Q: The target is a heavy-metal-associated protein from Halomicrobium, possibly a single domain of it: MSKFIIDVDGMVCRNCEEMVEEEIANQCCIETVAADAPADEVAVAGPVSAIESVVETIESLGYTVED

The starting nanobody, numbered sequentially along its chain, is: QVQLVESGGGSVQAGGSLRLSCAASGRTSSIVEIAWFRQAPGKERENVAVINFNIDKAYYAESVKGRFTISRDNAKNTVYLQMNSLKPEDTAVYYCAANVKELLSSGRYKNVDYWGQGTQVTVSS

Structure prediction before any mutation:
Amino acid sequence: MSKFIIDVDGMVCRNCEEMVEEEIANQCCIETVAADAPADEVAVAGPVSAIESVVETIESLGYTVED
Amino acid sequence: QVQLVESGGGSVQAGGSLRLSCAASGRTSSIVEIAWFRQAPGKERENVAVINFNIDKAYYAESVKGRFTISRDNAKNTVYLQMNSLKPEDTAVYYCAANVKELLSSGRYKNVDYWGQGTQVTVSS
Repeated sequence: MSKFIIDVDGMVCRNCEEMVEEEIANQCCIETVAADAPADEVAVAGPVSAIESVVETIESLGYTVED
Repeated sequence: QVQLVESGGGSVQAGGSLRLSCAASGRTSSIVEIAWFRQAPGKERENVAVINFNIDKAYYAESVKGRFTISRDNAKNTVYLQMNSLKPEDTAVYYCAANVKELLSSGRYKNVDYWGQGTQVTVSS
């Protein structure tokens, strides 16, 4: 299990945080997720192999993942 | 650029209903999501509901779940907030805001927020 922080542009509201958290939590093998819109961050606990699919999920919602 | 205009505000007795409209114009195809916010006197602005256009899914603040419904009409570039079972605590100025994904001159994308001017909702007991 690993913890990683993803920089995300575009989350502007409390319910947007909940949407991101729910969509990521529905993926296989994610242990925890916390979206922090003021910080432009999504923190994820799960296998490193899940990073790509987490990023794809965030981008599919219309937000921009930053390097 | 995107412009947003709210309408449908007014006064209603507790237990009543109102429907707010948020009409979007301009480069509306780049809208990612539209959210409703409200601000009561002496309080911070709070997010009430959001609808994401990419997954066509809505999320609500706990205080309004089961009473408010956000929906959209793509043909008219309009998002609605149906407010049922209104309470005096729902009295506020209601704003719609759009999250728009814009291509910068650098070639990078950035999400930009646009806000309407607000519409007053007053719920009397």

A: All the structures and binding effects that follow are computer predictions, not measurements.

Q: The first candidate combines E33Y in the binder's CDR1 with K110T and N111D in CDR3. How does it fare?

A: It is a far poorer predicted binder, and the model cannot place it reliably. In the parent, E33 hydrogen-bonds to target Y63, K110 grazes target D9, and N111 hydrogen-bonds to target D9, G62 and T64. An aspartate at 111 might be repelled by D9, but the three edits cannot be separated. The starting design stays the parent.

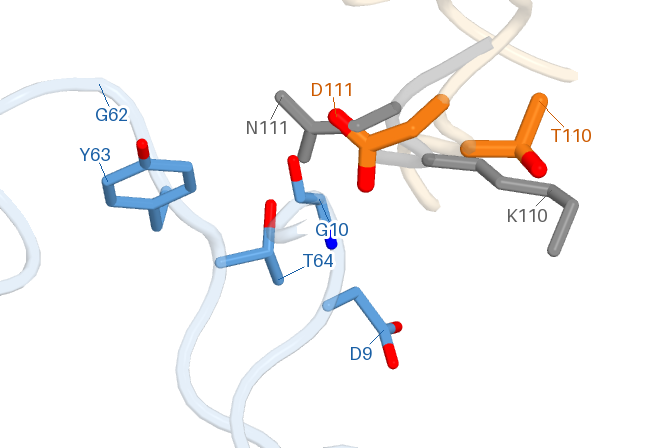
Binder edits N111D and K110T, with old side chains in gray and new ones in orange, beside target D9, G10, G62, Y63 and T64 in blue. Here and below, any dashes link polar atoms that lie close in one sampled model; some don't hold up in repeat predictions, and the text doesn't count them.

Q: What about I55V in CDR2, with N99Q and Y109W in CDR3?

A: That candidate underperforms in silico. Binder I55 rests against target M19, E23 and L61, whereas the shorter valine reaches only L61, a possible cost. Q99 keeps the hydrogen bond to the target's G10 backbone and adds packing on G10 and Y63. Position 109 still only brushes the target. Binder K110 gains a salt bridge to target D9, but the set is dropped.

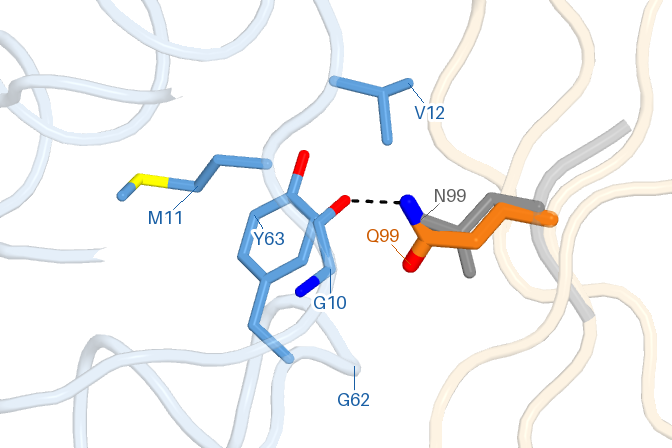
N99Q near target G10, M11, V12, G62 and Y63.

Q: And L104D with D113I, both in CDR3?

A: The pair is predicted to be helpful, and this candidate becomes the parent. Binder position 104 has no lasting contact with the target in either form. Position 113 lies against target V12 in both, and a nonpolar isoleucine should suit that valine better than a charged aspartate does. That is the likelier explanation, though neither edit is tried alone.

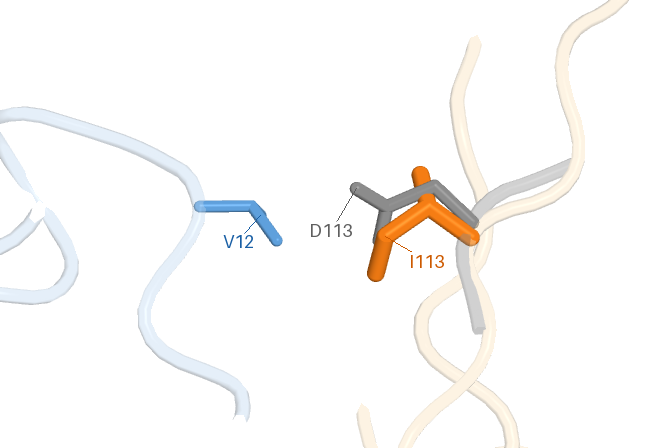
D113I next to target V12.

Q: How do E33W and K101V affect this parent?

A: They make it much less likely to bind, by the model, and are discarded. W33 still hydrogen-bonds to target Y63 and spreads onto V12 and C16, but V101 lacks the lysine's hydrogen bond to the Y63 backbone. Binder N47 also loses its bond to the target's N15 backbone, and binder V50 and I55 change contacts. The bulky tryptophan may be pushing the interface out of register.

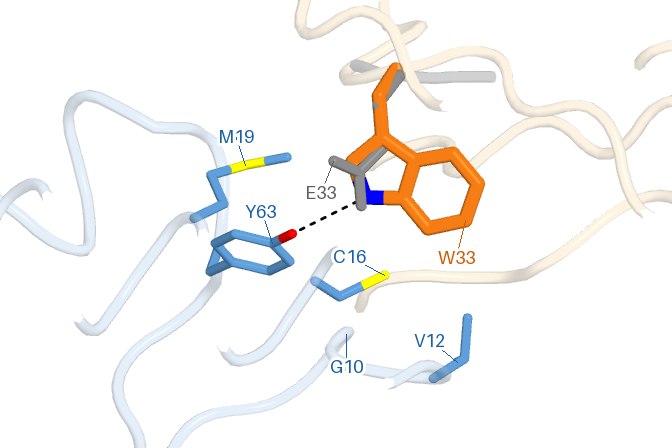
E33W among target G10, V12, C16, M19 and Y63.

Q: What does N99L do by itself?

A: By the score, it is inferior to the parent. The leucine packs against target G10 and Y63, but its side chain cannot make the asparagine's hydrogen bond to the G10 backbone. Covering a backbone polar group without offering it a partner probably costs more than the packing returns. N99 stays.

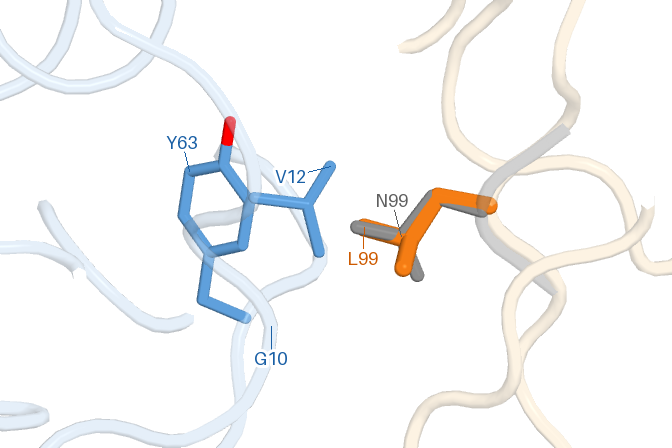
N99L beside target G10, V12 and Y63.

Q: Suppose N52W and N54I in CDR2 are joined by K110S.

A: The candidate underperforms badly in silico, with no dependable bound arrangement, and is set aside. In the parent, binder N52 and N54 hydrogen-bond to the backbone of target L61 and S60 respectively, at the end of a helix, while K110 hardly reaches the target. Fitting tryptophan into the asparagine's space at 52 is one plausible difficulty.

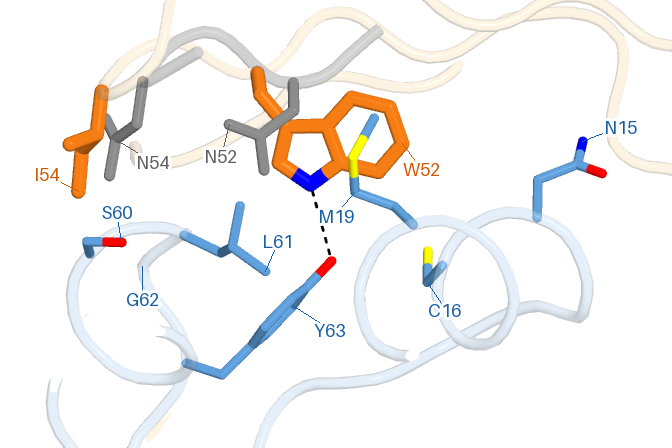
N52W and N54I near target N15, C16, M19, S60, L61, G62 and Y63.

Q: What happens when V50I in CDR2 accompanies N99L?

A: The result is a far poorer predicted binder, so the parent stands. L99 again trades its hydrogen bond for packing. I50 keeps target N15 and C16 but loses C13, and binder N47, I55 and Y59 each give up a contact. The drop exceeds that of N99L alone, suggesting that even one extra carbon fits poorly at 50.

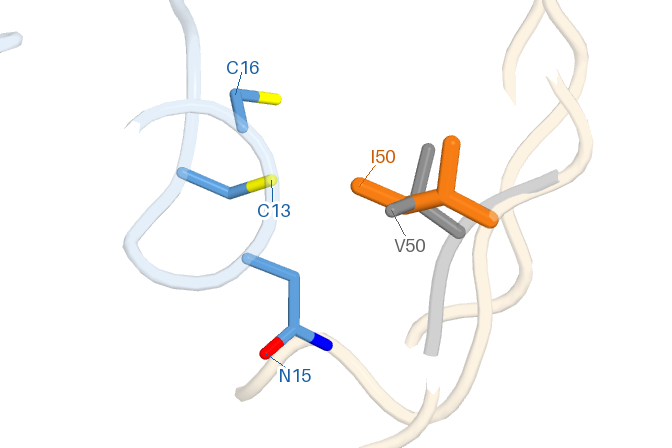
V50I facing target C13, N15 and C16.

Q: And the single CDR2 edit Y59I?

A: It outperforms the parent in silico and takes its place. Isoleucine retains the tyrosine's packing on target N15, E18 and M19 but gives up E22, hydrogen bond included. Binder K57 now forms a salt bridge with E22 and leans on M19. The smaller side chain seems to make room for the lysine to reach the acidic side of this helix.

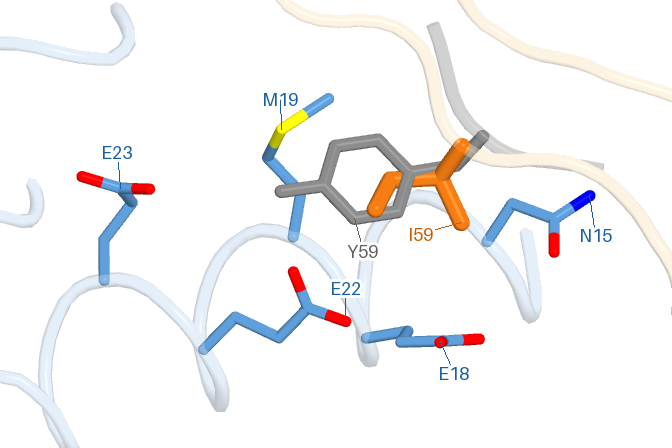
Y59I along target N15, E18, M19, E22 and E23.

Q: Does E33Q alone change anything?

A: It is predicted to be harmless, with no clear gain, so it is not adopted. Glutamine hydrogen-bonds to target Y63 and packs against it as glutamate does, which suggests the charge is dispensable. Elsewhere, binder N52 gains contact with target L61, and binder N47 loses its bond to the target's N15 backbone.

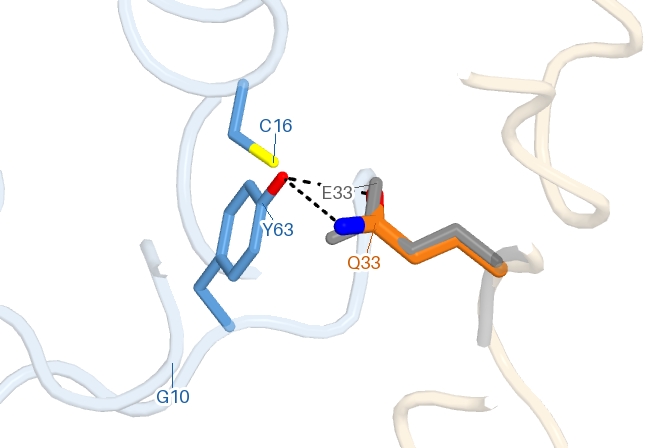
E33Q near target G10, C16 and Y63.

Q: How does the candidate with I55N and K101T compare?

A: It is far inferior by the score and is not kept. Binder I55 packs on target E23 and L61, which the asparagine only skims. Position 101 makes glancing contact before and after. Binder N52 loses target M19, N54 its bond to target S60, and K57 its salt bridge to target E22. Removing a hydrophobic support at 55 may loosen the whole CDR2 loop.

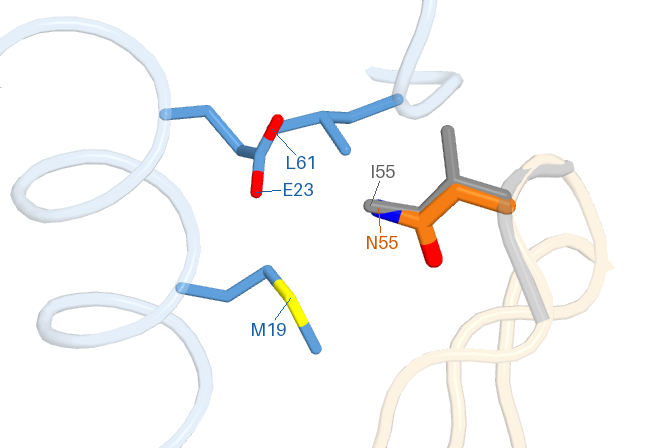
I55N beside target M19, E23 and L61.

Q: What does N99L do now that the parent carries I59?

A: Once more it gives a poorer predicted binder, and N99 is retained. The exchange is the same: the hydrogen bond to the target's G10 backbone goes, replaced by packing on G10 and Y63. The preference for asparagine appears to hold with either residue at binder position 59.

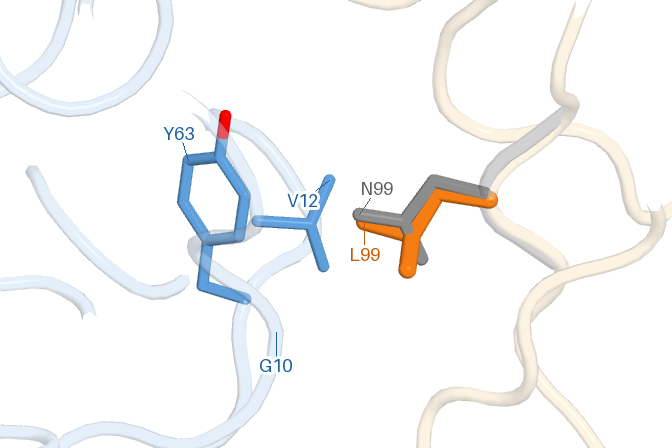
N99L with target G10, V12 and Y63.

Q: What comes of N52I, Y109E and N111Y together?

A: They are predicted to be very harmful and are not carried forward. E109 gains a hydrogen bond to target T64, and Y111 bonds to target G62 and T64. However, 111 loses its backbone bond to target D9, and I52 packs on target L61 without bonding to its backbone. Binder F37, N47 and N54 shed contacts too, so the new bonds may come at the expense of overall fit.

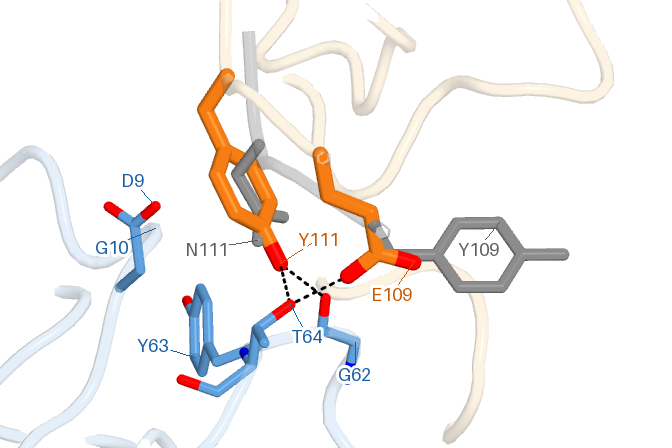
N111Y and Y109E near target D9, G10, G62, Y63 and T64.

Q: And I34V, N54M and Y109P, one in each CDR?

A: This candidate is more likely to bind, by the model, and is the new parent. M54 gives up the asparagine's hydrogen bonds to the backbone of target S60 and L61 but still packs on L61, a natural partner for methionine. Binder position 34 has no stable target contact and 109 only grazes target T64, so they might act through loop shape. The contacts do not show which edit helps.

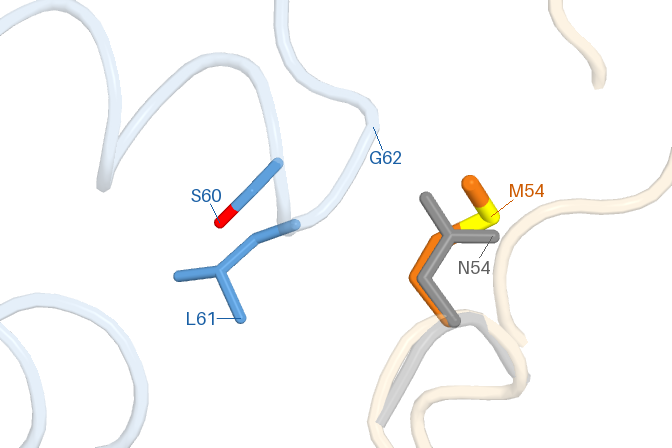
N54M by target S60, L61 and G62.

Q: How about E33Q paired with K101L?

A: It performs about level with the parent in silico, and the parent stays. Q33 keeps the hydrogen bond to target Y63, though not the packing. Binder K101 bonds to the backbone of target G62 and Y63, whereas leucine merely brushes G62 and T64. Those lysine bonds therefore seem to contribute little.

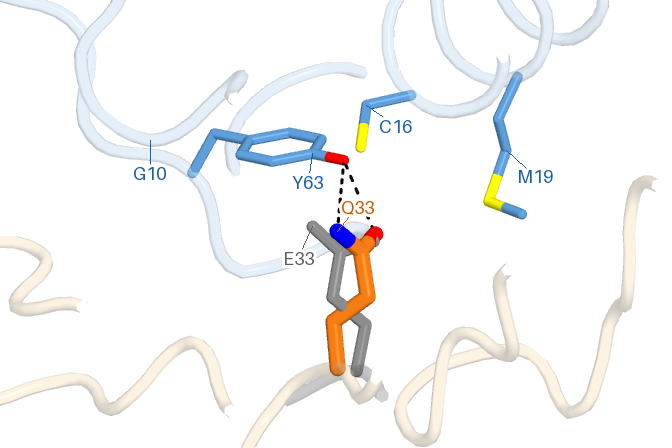
E33Q amid target G10, C16, M19 and Y63.

Q: And K101L with L103R instead?

A: These edits are also predicted to be harmless, but bring no advantage and are left out. L101 again forgoes the bonds to the target's G62 and Y63 backbone. Neither leucine nor arginine at binder position 103 engages the target consistently, which may be why it tolerates so different a side chain.

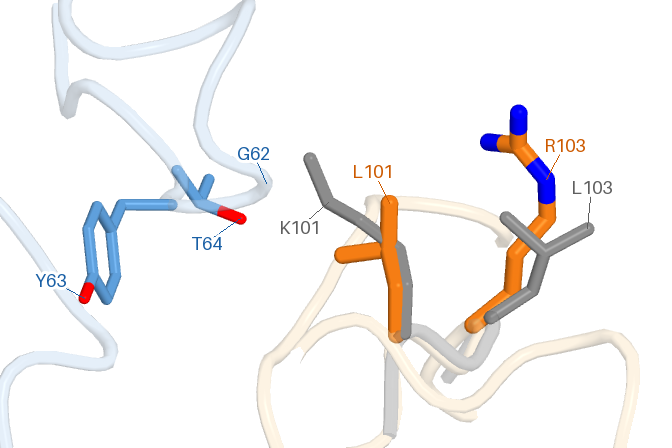
K101L and L103R with target G62, Y63 and T64.

Q: What if K101L is combined with N99L?

A: That is a poorer predicted binder, so nothing changes. The binder loses its bonds to the backbone of target G10, G62 and Y63, and binder N47 loses the one to the target's N15 backbone. Since K101L is tolerated in two other pairings and N99L scores worse alone, position 99 is the likely cause.

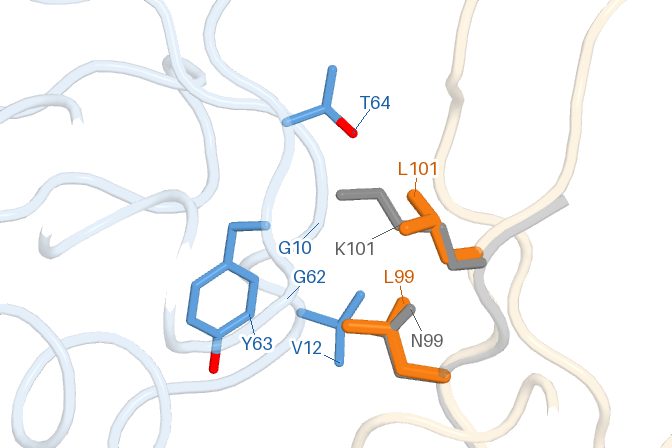
N99L and K101L near target G10, V12, G62, Y63 and T64.

Q: How do M54Y and K57H fare in CDR2?

A: By the score, the candidate is inferior, and both edits are dropped. Y54 extends its packing from target L61 to S60 and G62. H57 still touches target M19, but offers just a hydrogen bond to E22 where lysine forms salt bridges with E22 and E23. Binder K101 also loses its bond to target Y63. Histidine is mostly uncharged at neutral pH, so it probably suits this acidic patch less well.

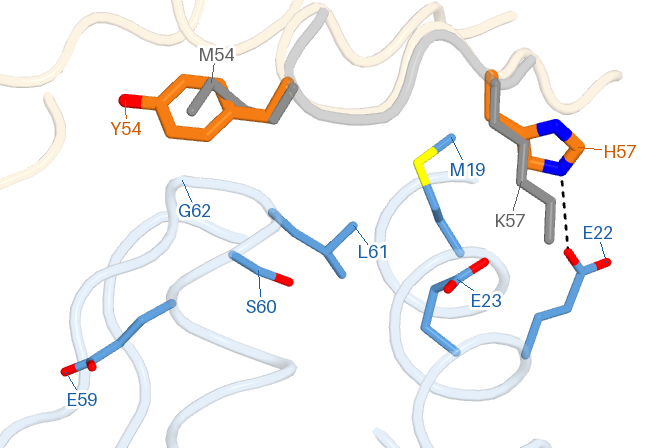
M54Y and K57H near target M19, E22, E23, S60, L61 and G62.

Q: What about N52D with K110D?

A: The model finds this candidate much less likely to bind, and the parent remains. D52 sits against target M19 and L61 without the hydrogen bond to the L61 backbone; unlike asparagine, a charged aspartate side chain has no hydrogen to donate. D110 puts a negative charge close to target D9. Either could be costly.

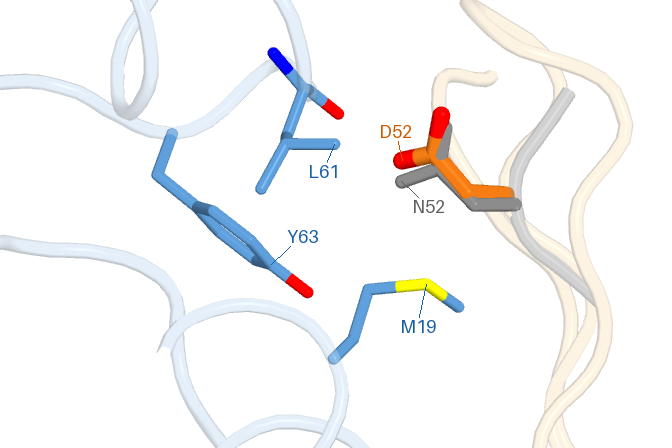
N52D beside target M19, L61 and Y63.

Q: And N52D with I59F?

A: It underperforms heavily in silico and is rejected, with no trustworthy pose to inspect. Aspartate presumably again cannot replace binder N52's bond to target L61. Phenylalanine restores an aromatic ring at 59, where isoleucine fits against target N15, E18 and M19, and might crowd binder K57. Their separate effects are unknown.

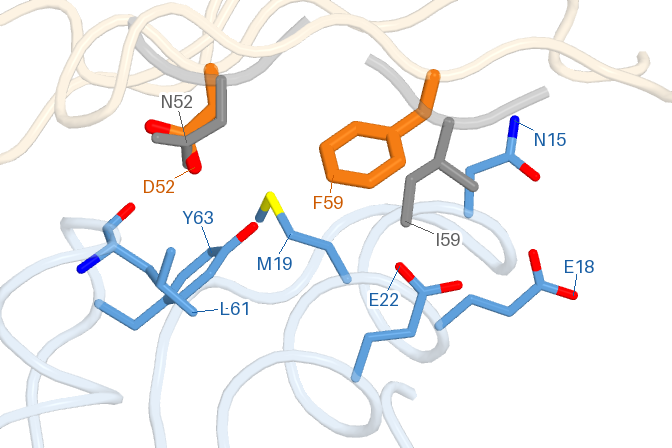
I59F and N52D near target N15, E18, M19, E22, L61 and Y63.

Q: Which design is best overall?

A: The one carrying I34V, N54M, Y59I, L104D, Y109P and D113I. It is a far better predicted binder than the start, although its modelled interface is only moderately confident.

Its sequence is: QVQLVESGGGSVQAGGSLRLSCAASGRTSSIVEVAWFRQAPGKERENVAVINFMIDKAIYAESVKGRFTISRDNAKNTVYLQMNSLKPEDTAVYYCAANVKELDSSGRPKNVIYWGQGTQVTVSS

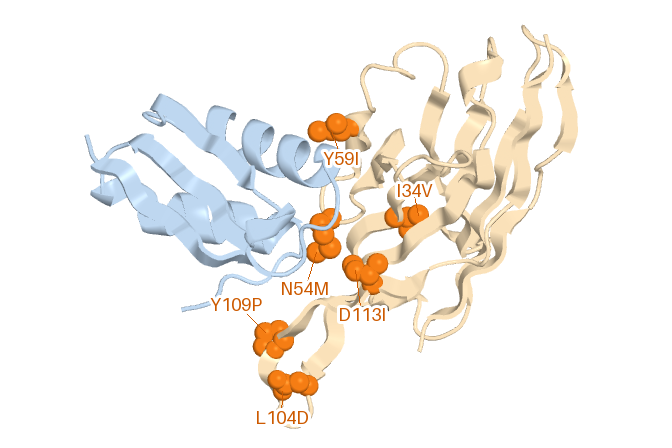
The whole final complex, with the target in pale blue, the binder in pale orange and side chains that differ from the start as orange spheres.

Q: What does this target want from a binder?

A: The predictions favor compact polar side chains along the target's loops and helix end: binder N99 for the G10 backbone, N52 for the L61 backbone, N111 for D9, G62 and T64, and glutamate or glutamine at 33 for Y63. Of these, only 99 and 33 are tested alone.

They also favor moderately sized nonpolar side chains: binder V50 and I59 against the helix bearing target N15, M54 and I55 on target L61, and I113 on target V12. Binder K57 supplies positive charge for target E22 and E23, while framework residues F37 and N47, never edited, cover target C13 and N15.

The edits to avoid, mostly judged in combination, are large aromatics at binder position 33, any of the tried replacements at 52, enlarging 50, shortening 55, leucine at 99, removing the charge at 57, and placing acids near target D9. Added contacts alone do not make a better predicted binder, especially when existing ones are displaced.